The target is a phage protein, possibly one domain of a larger one, and the binder is a 94-residue minibinder made of helices.

Target sequence: MAFRDLIDDIDDVVFETLGDSARIEGREEPVLGMFAAPWLQPKLGKLNTGLREPRFEIRVSDSEGLKRGLLVSVDLPALDGGGDYDLLQLEPSGDGLVALILRLRP

Starting binder sequence: SDEIKRALISLLKLVLKPKAESESDSSLKSELREALRSLLADIAEEIANDEELRKKFLDHFESYTKKAQKIVQSHGSPAERIRLFRDFLVSIAQ

Computed backbone of the complex, before any changes:
Amino acid sequence: MAFRDLIDDIDDVVFETLGDSARIEGREEPVLGMFAAPWLQPKLGKLNTGLREPRFEIRVSDSEGLKRGLLVSVDLPALDGGGDYDLLQLEPSGDGLVALILRLRP
Amino acid sequence: SDEIKRALISLLKLVLKPKAESESDSSLKSELREALRSLLADIAEEIANDEELRKKFLDHFESYTKKAQKIVQSHGSPAERIRLFRDFLVSIAQ
Repeated sequence: MAFRDLIDDIDDVVFETLGDSARIEGREEPVLGMFAAPWLQPKLGKLNTGLREPRFEIRVSDSEGLKRGLLVSVDLPALDGGGDYDLLQLEPSGDGLVALILRLRP
Repeated sequence: SDEIKRALISLLKLVLKPKAESESDSSLKSELREALRSLLADIAEEIANDEELRKKFLDHFESYTKKAQKIVQSHGSPAERIRLFRDFLVSIAQ
């Protein structure tokens, strides 16, 4: 269906414009994604986001060959969650994105 | 149709509305809007020409607009807000 191709095109625009950068073990080029961490949630009153682990959400096309144990280096300032993480697992959504579930390396 | 396109533009404008937090780069927002403009025309055409997509669009658009209004009021980043627009499109594709 051509409509799902248009959703992929929207994702390309969003990731290229707003994406955070990370280097992932085994890749020569940085990968664009959306980083989020529980300790960085905005203080917008009493709302609980439900986020339990840091994650880096990427497009499925960027997820080939990724598996548990790889190093993920998030290219953000340390105060914004930048640093070295272990890839714990992949959580595909079935809609063209994959969440990389992370744990900060000691 | 033009009606579907106008509705999609309205939803996109809602989710991209600035909240005056740390968001100071209005050129980035304008760039994103321009990049999406031609895609919105293509999306509206696909919805108008597919009976299943058109029906799902009509059935769900009002509900998603209300959801987006609530979430935009409580959440901050442009990336998080544009995700709502994407989620709507994904929901009608299913």

Everything here about structure and binding is computed; nothing has been measured.

The site is mostly one target helix near the start of the chain. Its nonpolar side chains, among them Phe3, Leu6, Ile7, Ile10, Val13, Val14 and Leu18, form a greasy strip, with the acidic Asp9 and Asp11 close by. Asp95 and Leu97 add a second acidic and nonpolar patch, and Glu57 sits at the edge.

The binder covers this site mainly with its helices 2 and 4. Leucines and isoleucines lie along the strip, while the binder's Arg83 and Arg86 pair with target acids. Each round below tries one or two changes on the best design so far.

## Round 1: position 45

Q: Glu45 lies well inside the binder's helix 2 and has no lasting contact with the target. What does E45P do?

A: The change is predicted to impair binding, so the starting design stays the best design so far. The model gives no placement of the variant that can be trusted, and so no new contacts to read. A likely reason is that proline disrupts a helix when placed in its interior, which can matter even where the side chain touches nothing.

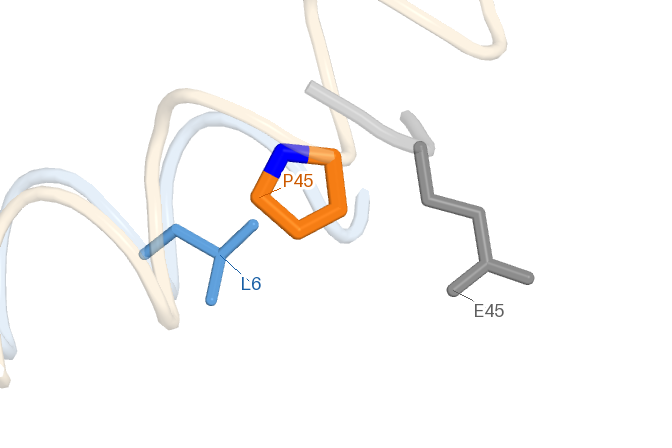
E45P laid onto the earlier design's pose, with the old side chain in gray, the new one in orange and the target's Leu6 in blue. The close-ups each come from a single predicted structure, whose polar contacts are dashed; some don't hold up in repeat predictions, and the text doesn't count them.

## Round 2: position 28

Q: Leu28, on the binder's helix 2, rests against the target's Thr17 and Leu18. What happens when L28K puts a long, positively charged side chain there?

A: Binding is predicted to be impaired, and the starting design is kept again. No reliable pose comes back for Lys28, so the contacts cannot say why.

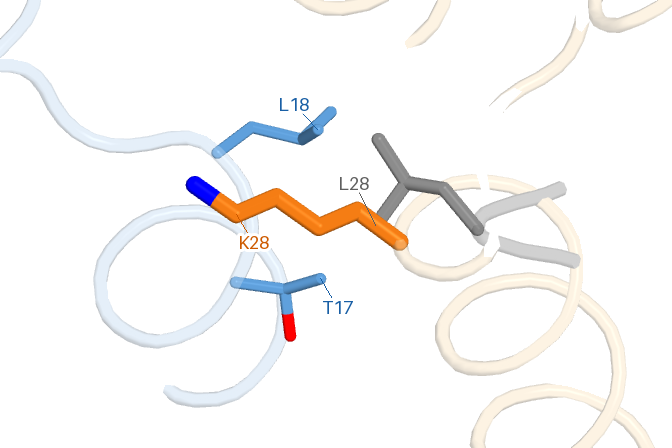
L28K beside the target's Thr17 and Leu18.

## Round 3: positions 28 and 78

Q: L28K returns, now together with P78L. In the starting design, the binder's Leu28 touches the target's Thr17 and Leu18, and Pro78 on helix 4 also touches Leu18. How does the pair fare?

A: Together the changes are predicted to improve binding, and this double variant becomes the best design so far. Lys28 now lies against Thr17 and Leu18, and Leu78 meets Leu18. The binder's Glu31 gains contact with Thr17, while its Ala79 loses Leu18. Since L28K alone does worse, the gain seems to depend on P78L, perhaps because leucine offers Leu18 a flexible nonpolar partner. P78L is not tested alone.

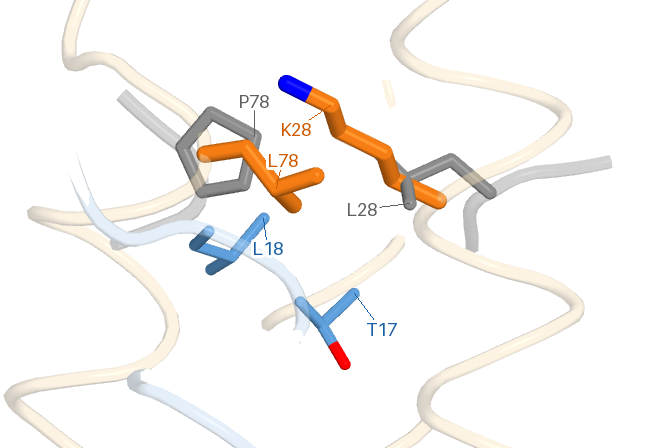
L28K and P78L beside the target's Thr17 and Leu18.

## Round 4: position 47

Q: Ile47, on the binder's helix 2, sits against the target's Phe3. Would an aromatic ring, brought in by I47F, serve as well?

A: This change is predicted to impair binding strongly, so the design with Lys28 and Leu78 carries on. The variant has no dependable pose. Phenylalanine is just as nonpolar as isoleucine but larger, so a likely reason is that the extra bulk does not fit.

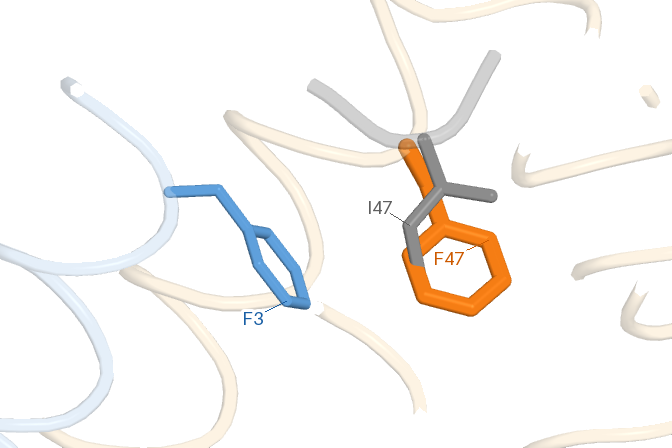
I47F laid onto the earlier design's pose, near the target's Phe3.

## Round 5: position 80

Q: Glu80, on the binder's helix 4, only grazes the target's Gln41 and Pro42. What does reversing its charge with E80R do?

A: Very little: binding is predicted to be about unchanged, and the best design so far keeps Glu80. Arg80 makes no lasting contact with the target. The old side chain had little contact to lose, which probably explains the flat result.

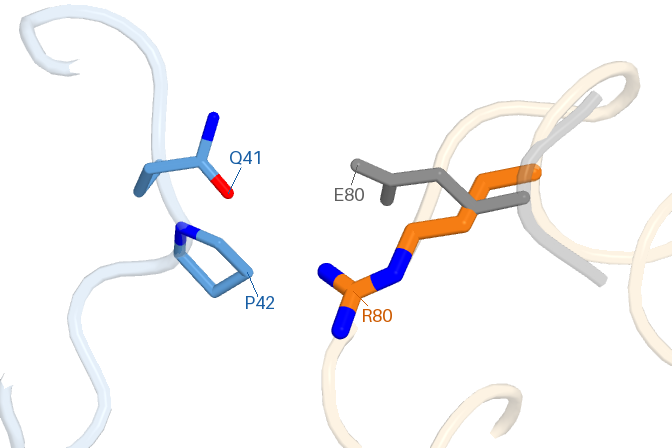
E80R near the target's Gln41 and Pro42.

## Round 6: position 86

Q: Arg86, on the binder's helix 4, does several jobs. It lies against the target's Asp11 and Leu97, forms salt bridges with Asp11 and Asp95, and its side chain hydrogen-bonds to the backbone of Asp95. Can the neutral glutamine of R86Q stand in?

A: R86Q is predicted to impair binding strongly, and Arg86 is retained. The model offers no trustworthy pose for Gln86. The probable reason is charge: glutamine is polar but cannot form a salt bridge with either aspartate.

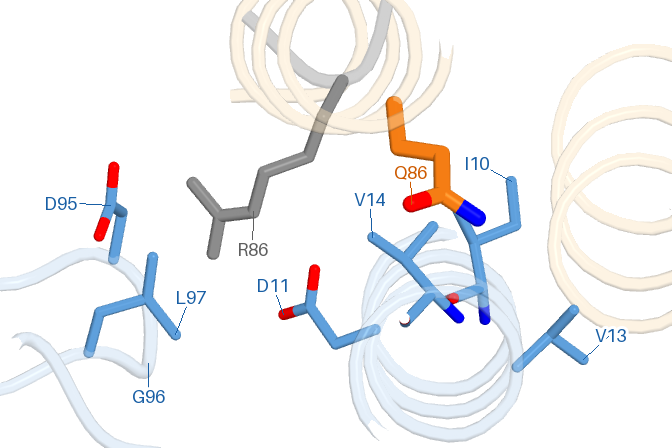
R86Q laid onto the earlier design's pose, among target residues including Asp11, Asp95 and Leu97.

## Round 7: position 89

Q: Leu89, one helical turn beyond Arg86 on the binder, touches the target's Ile7. What if L89A trims it to a single methyl group?

A: A large loss is the result, with L89A predicted to impair binding strongly, so Leu89 remains. No reliable pose is found for the variant. Alanine is nonpolar too, but it likely covers too little of the greasy surface around Ile7.

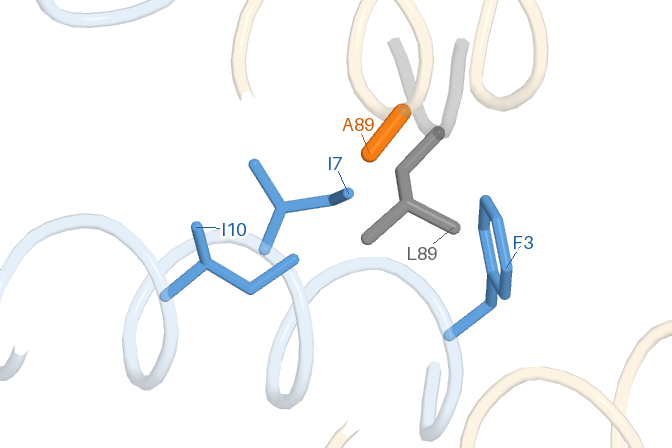
L89A near the target's Phe3, Ile7 and Ile10.

## Round 8: position 39

Q: Leu39, on the binder's helix 2, contacts the target's Asp9 and Ile10. L39I keeps the same atoms but moves the branch closer to the backbone. Does so small a change matter?

A: It is predicted to improve binding, and L39I joins the best design so far. Ile39 keeps Asp9 and Ile10 and adds the target's Leu6. That extra nonpolar contact is a plausible source of the gain.

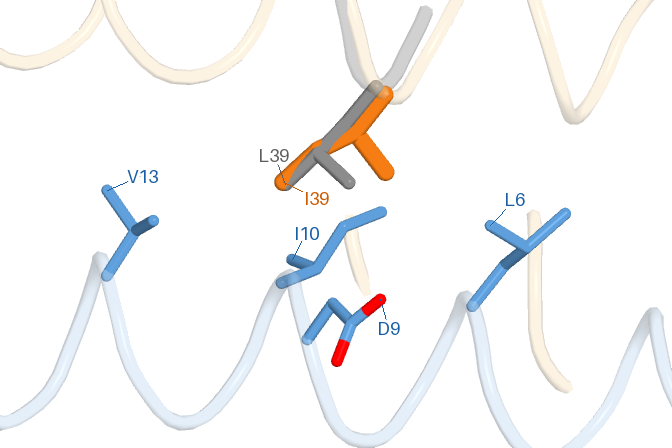
L39I beside the target's Leu6, Asp9, Ile10 and Val13.

## Round 9: position 79

Q: Ala79, on the binder's helix 4, brushes the target's Leu18 and Met34. What does A79P, a second proline trial, do here?

A: A79P is predicted to improve binding and is carried forward. Pro79 still only brushes Leu18 and no longer reaches Met34, so the contacts do not explain the gain.

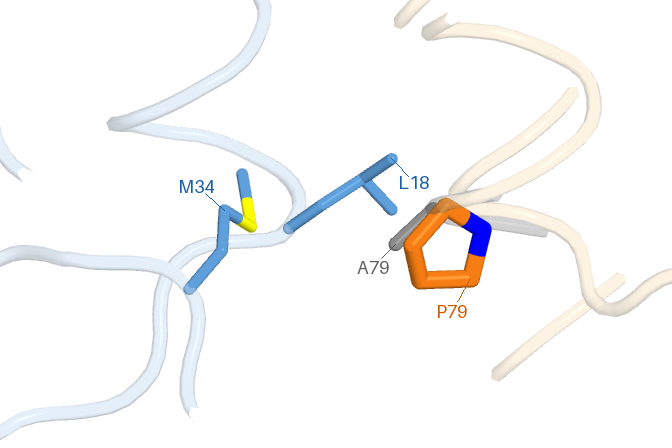
A79P near the target's Leu18 and Met34.

## Round 10: positions 40 and 43

Q: Two changes on the binder's helix 2 arrive together, L40Y and I43L. Leu40 just grazes the target's Ile10, while Ile43 sits against Phe3, Leu6 and Ile10. What is their joint effect?

A: The pair is predicted to impair binding strongly, so the best design so far is unchanged. Leu43 keeps all three of its target contacts, while Tyr40 holds none. Elsewhere, the binder's Leu32 and Ile82 both lose Leu18, and Leu89 trades Ile10 for Phe3; Glu46 gains Leu6. This reshuffling may contribute, but the round cannot say which change is to blame.

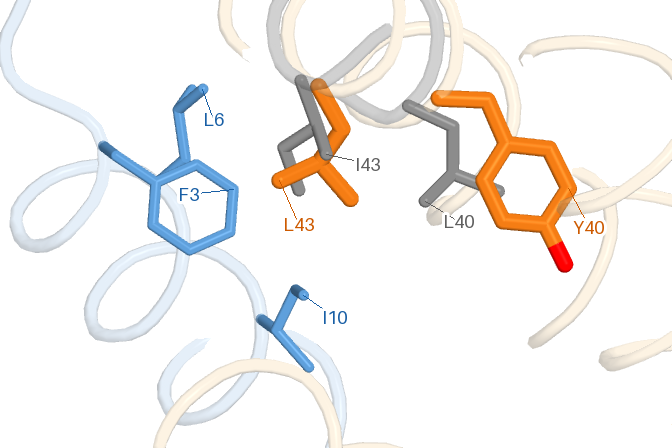
I43L and L40Y near the target's Phe3, Leu6 and Ile10.

## Round 11: positions 32 and 40

Q: Now L32A and L40K are combined. The binder's Leu32 covers the target's Thr17 and Leu18, and Leu40 again grazes Ile10. How does the design respond?

A: Binding is predicted to be strongly impaired, and both leucines stay. Ala32 reaches only Leu18, and Lys40 has no lasting contact. The whole pose shifts: the binder's Lys28 loses Leu18, Leu36 loses Val13 and Ile39 loses Asp9. Less nonpolar surface at position 32 is a likely factor, though L40K may share the blame.

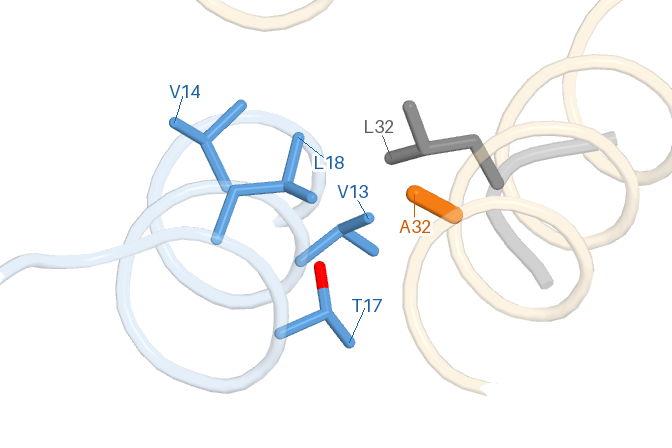
L32A near the target's Val13, Val14, Thr17 and Leu18.

## Round 12: position 84

Q: Leu84 is on the binder's helix 4 but has no lasting contact with the target. Does L84H, a swap to a more polar side chain, register at all?

A: Hardly: binding is predicted to stay about the same, and Leu84 is kept. His84 does not touch the target either. Some neighboring contacts drop out, namely the binder's Ile82 with Leu18, Leu89 with Ile10 and Val90 with Ile7, yet the prediction does not move. The contacts leave that unexplained.

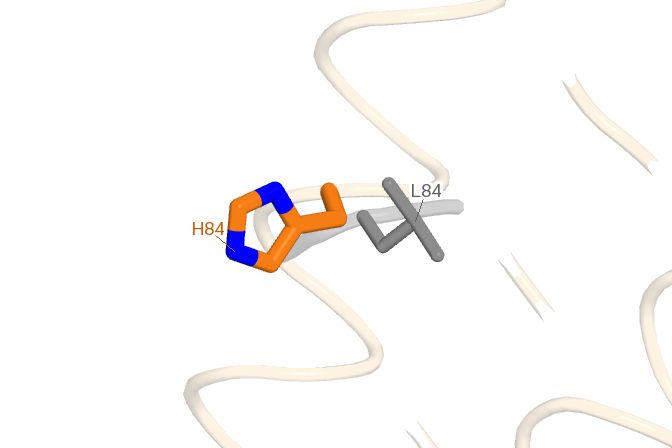
L84H, with no target residue close enough to be drawn.

## Round 13: positions 36 and 93

Q: L36Q and A93F are made together. The binder's Leu36 sits against the target's Ile10 and Val13. Ala93, near the end of helix 4, touches Phe3, and its backbone hydrogen-bonds to Arg4. What follows?

A: The two changes are predicted to impair binding strongly, so neither is kept. No trustworthy pose emerges. One likely contributor is polar Gln36 facing nonpolar Ile10 and Val13, but the bulk added at position 93 cannot be ruled out.

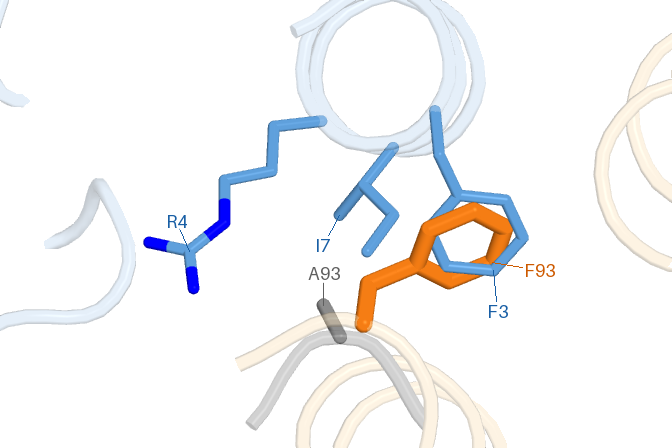
A93F laid onto the earlier design's pose, near the target's Phe3, Arg4 and Ile7.

## Round 14: positions 86 and 89

Q: Both positions have been tried before, and now R86E and L89P come together. The binder's Arg86 still holds its salt bridges to Asp11 and Asp95, its contact with Leu97 and its hydrogen bond to the backbone of Asp95. Leu89 now touches both Ile7 and Ile10. What is the result?

A: Again binding is predicted to be strongly impaired, and Arg86 and Leu89 stay. There is no dependable pose. Glu86 would likely repel the target's aspartates, but the separate cost of L89P is not known.

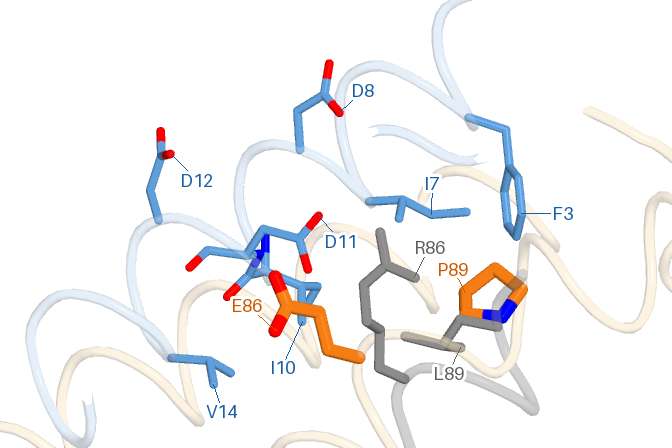
R86E and L89P laid onto the earlier design's pose, near target residues including Ile7, Ile10 and Asp11.

## Round 15: position 28

Q: K28L restores the starting residue, but in a binder that now has Leu78, Ile39 and Pro79. Lys28 lies against the target's Thr17 and Leu18. Does the original leucine still suit?

A: In this setting K28L is predicted to impair binding strongly, so Lys28 stays. Leu28 only skims Thr17 and Leu18. The weaker contact fits the loss, but why leucine sits less well is not clear. The best residue at position 28 appears to depend on its surroundings.

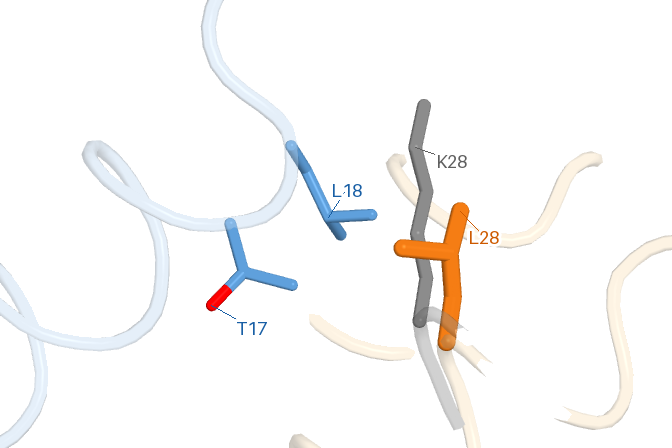
K28L beside the target's Thr17 and Leu18.

## Round 16: positions 31 and 36

Q: Two more changes on the binder's helix 2 are paired, E31K and L36I. Glu31 touches the target's Thr17, and Leu36 touches Ile10 and Val13. What do they do together?

A: The pair is predicted to improve binding and becomes the best design so far. Lys31 keeps Thr17, Ile36 keeps Ile10 but loses Val13, and the binder's Pro79 gains a firmer contact with Leu18. Replacing a negative charge with a positive one may suit this acid-rich target helix, but the two changes are not separated.

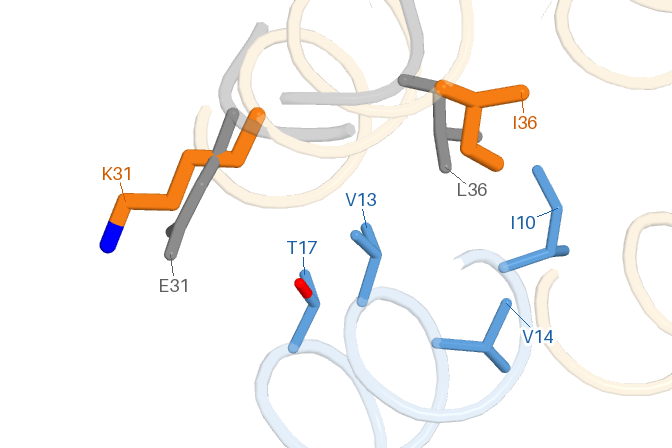
L36I and E31K near the target's Ile10, Val13, Val14 and Thr17.

## What this target wants from a binder

The design from the last round is the overall best, predicted to bind far better than the start. It carries L28K, E31K, L36I, L39I, P78L and A79P.

Final binder sequence: SDEIKRALISLLKLVLKPKAESESDSSKKSKLREAIRSILADIAEEIANDEELRKKFLDHFESYTKKAQKIVQSHGSLPERIRLFRDFLVSIAQ

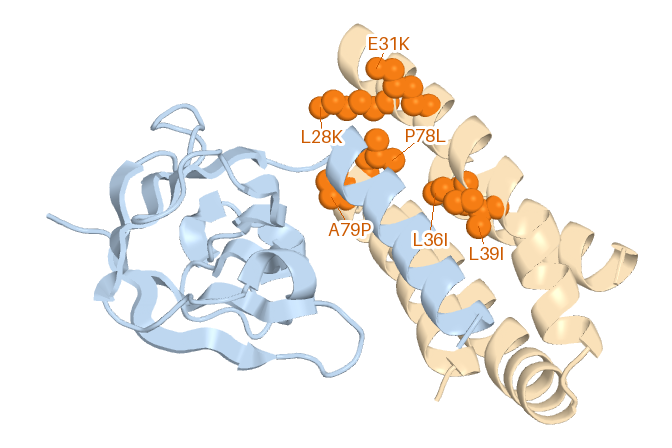
The whole final complex, with the target in pale blue, the binder in pale orange and the side chains that differ from the start as orange spheres.

The predictions favor a binder that lays nonpolar side chains of the right size along the target's helix. Leu89 needs its bulk against Ile7 and Ile10, and Ile47 suits Phe3 where phenylalanine does not. Isoleucine is favored over leucine at position 39. Positions 32, 36 and 43 also appear to want nonpolar side chains, and the starting Leu32 and Ile43 are best left alone, though their variants were only tried in pairs.

Arg86 is the key charged residue. Both replacements that remove its positive charge do badly, one of them alongside L89P. Arg83, never varied, pairs with the target's Glu57. The binder's Asp87 sits near the target's Asp95, a like-charge pairing that remains untested.

Around Thr17 and Leu18, the predictions favor Lys28 together with Leu78, and they accept Lys31. Lys28 without the later changes does worse, so these positions are best judged together.

What to avoid is proline inside helix 2, as at position 45, although Pro79 on helix 4 is predicted to help. Large side chains at position 93 are doubtful, since A93F failed only in company with L36Q. Positions 80 and 84 tolerate the single changes tried, so they offer freedom but little predicted gain.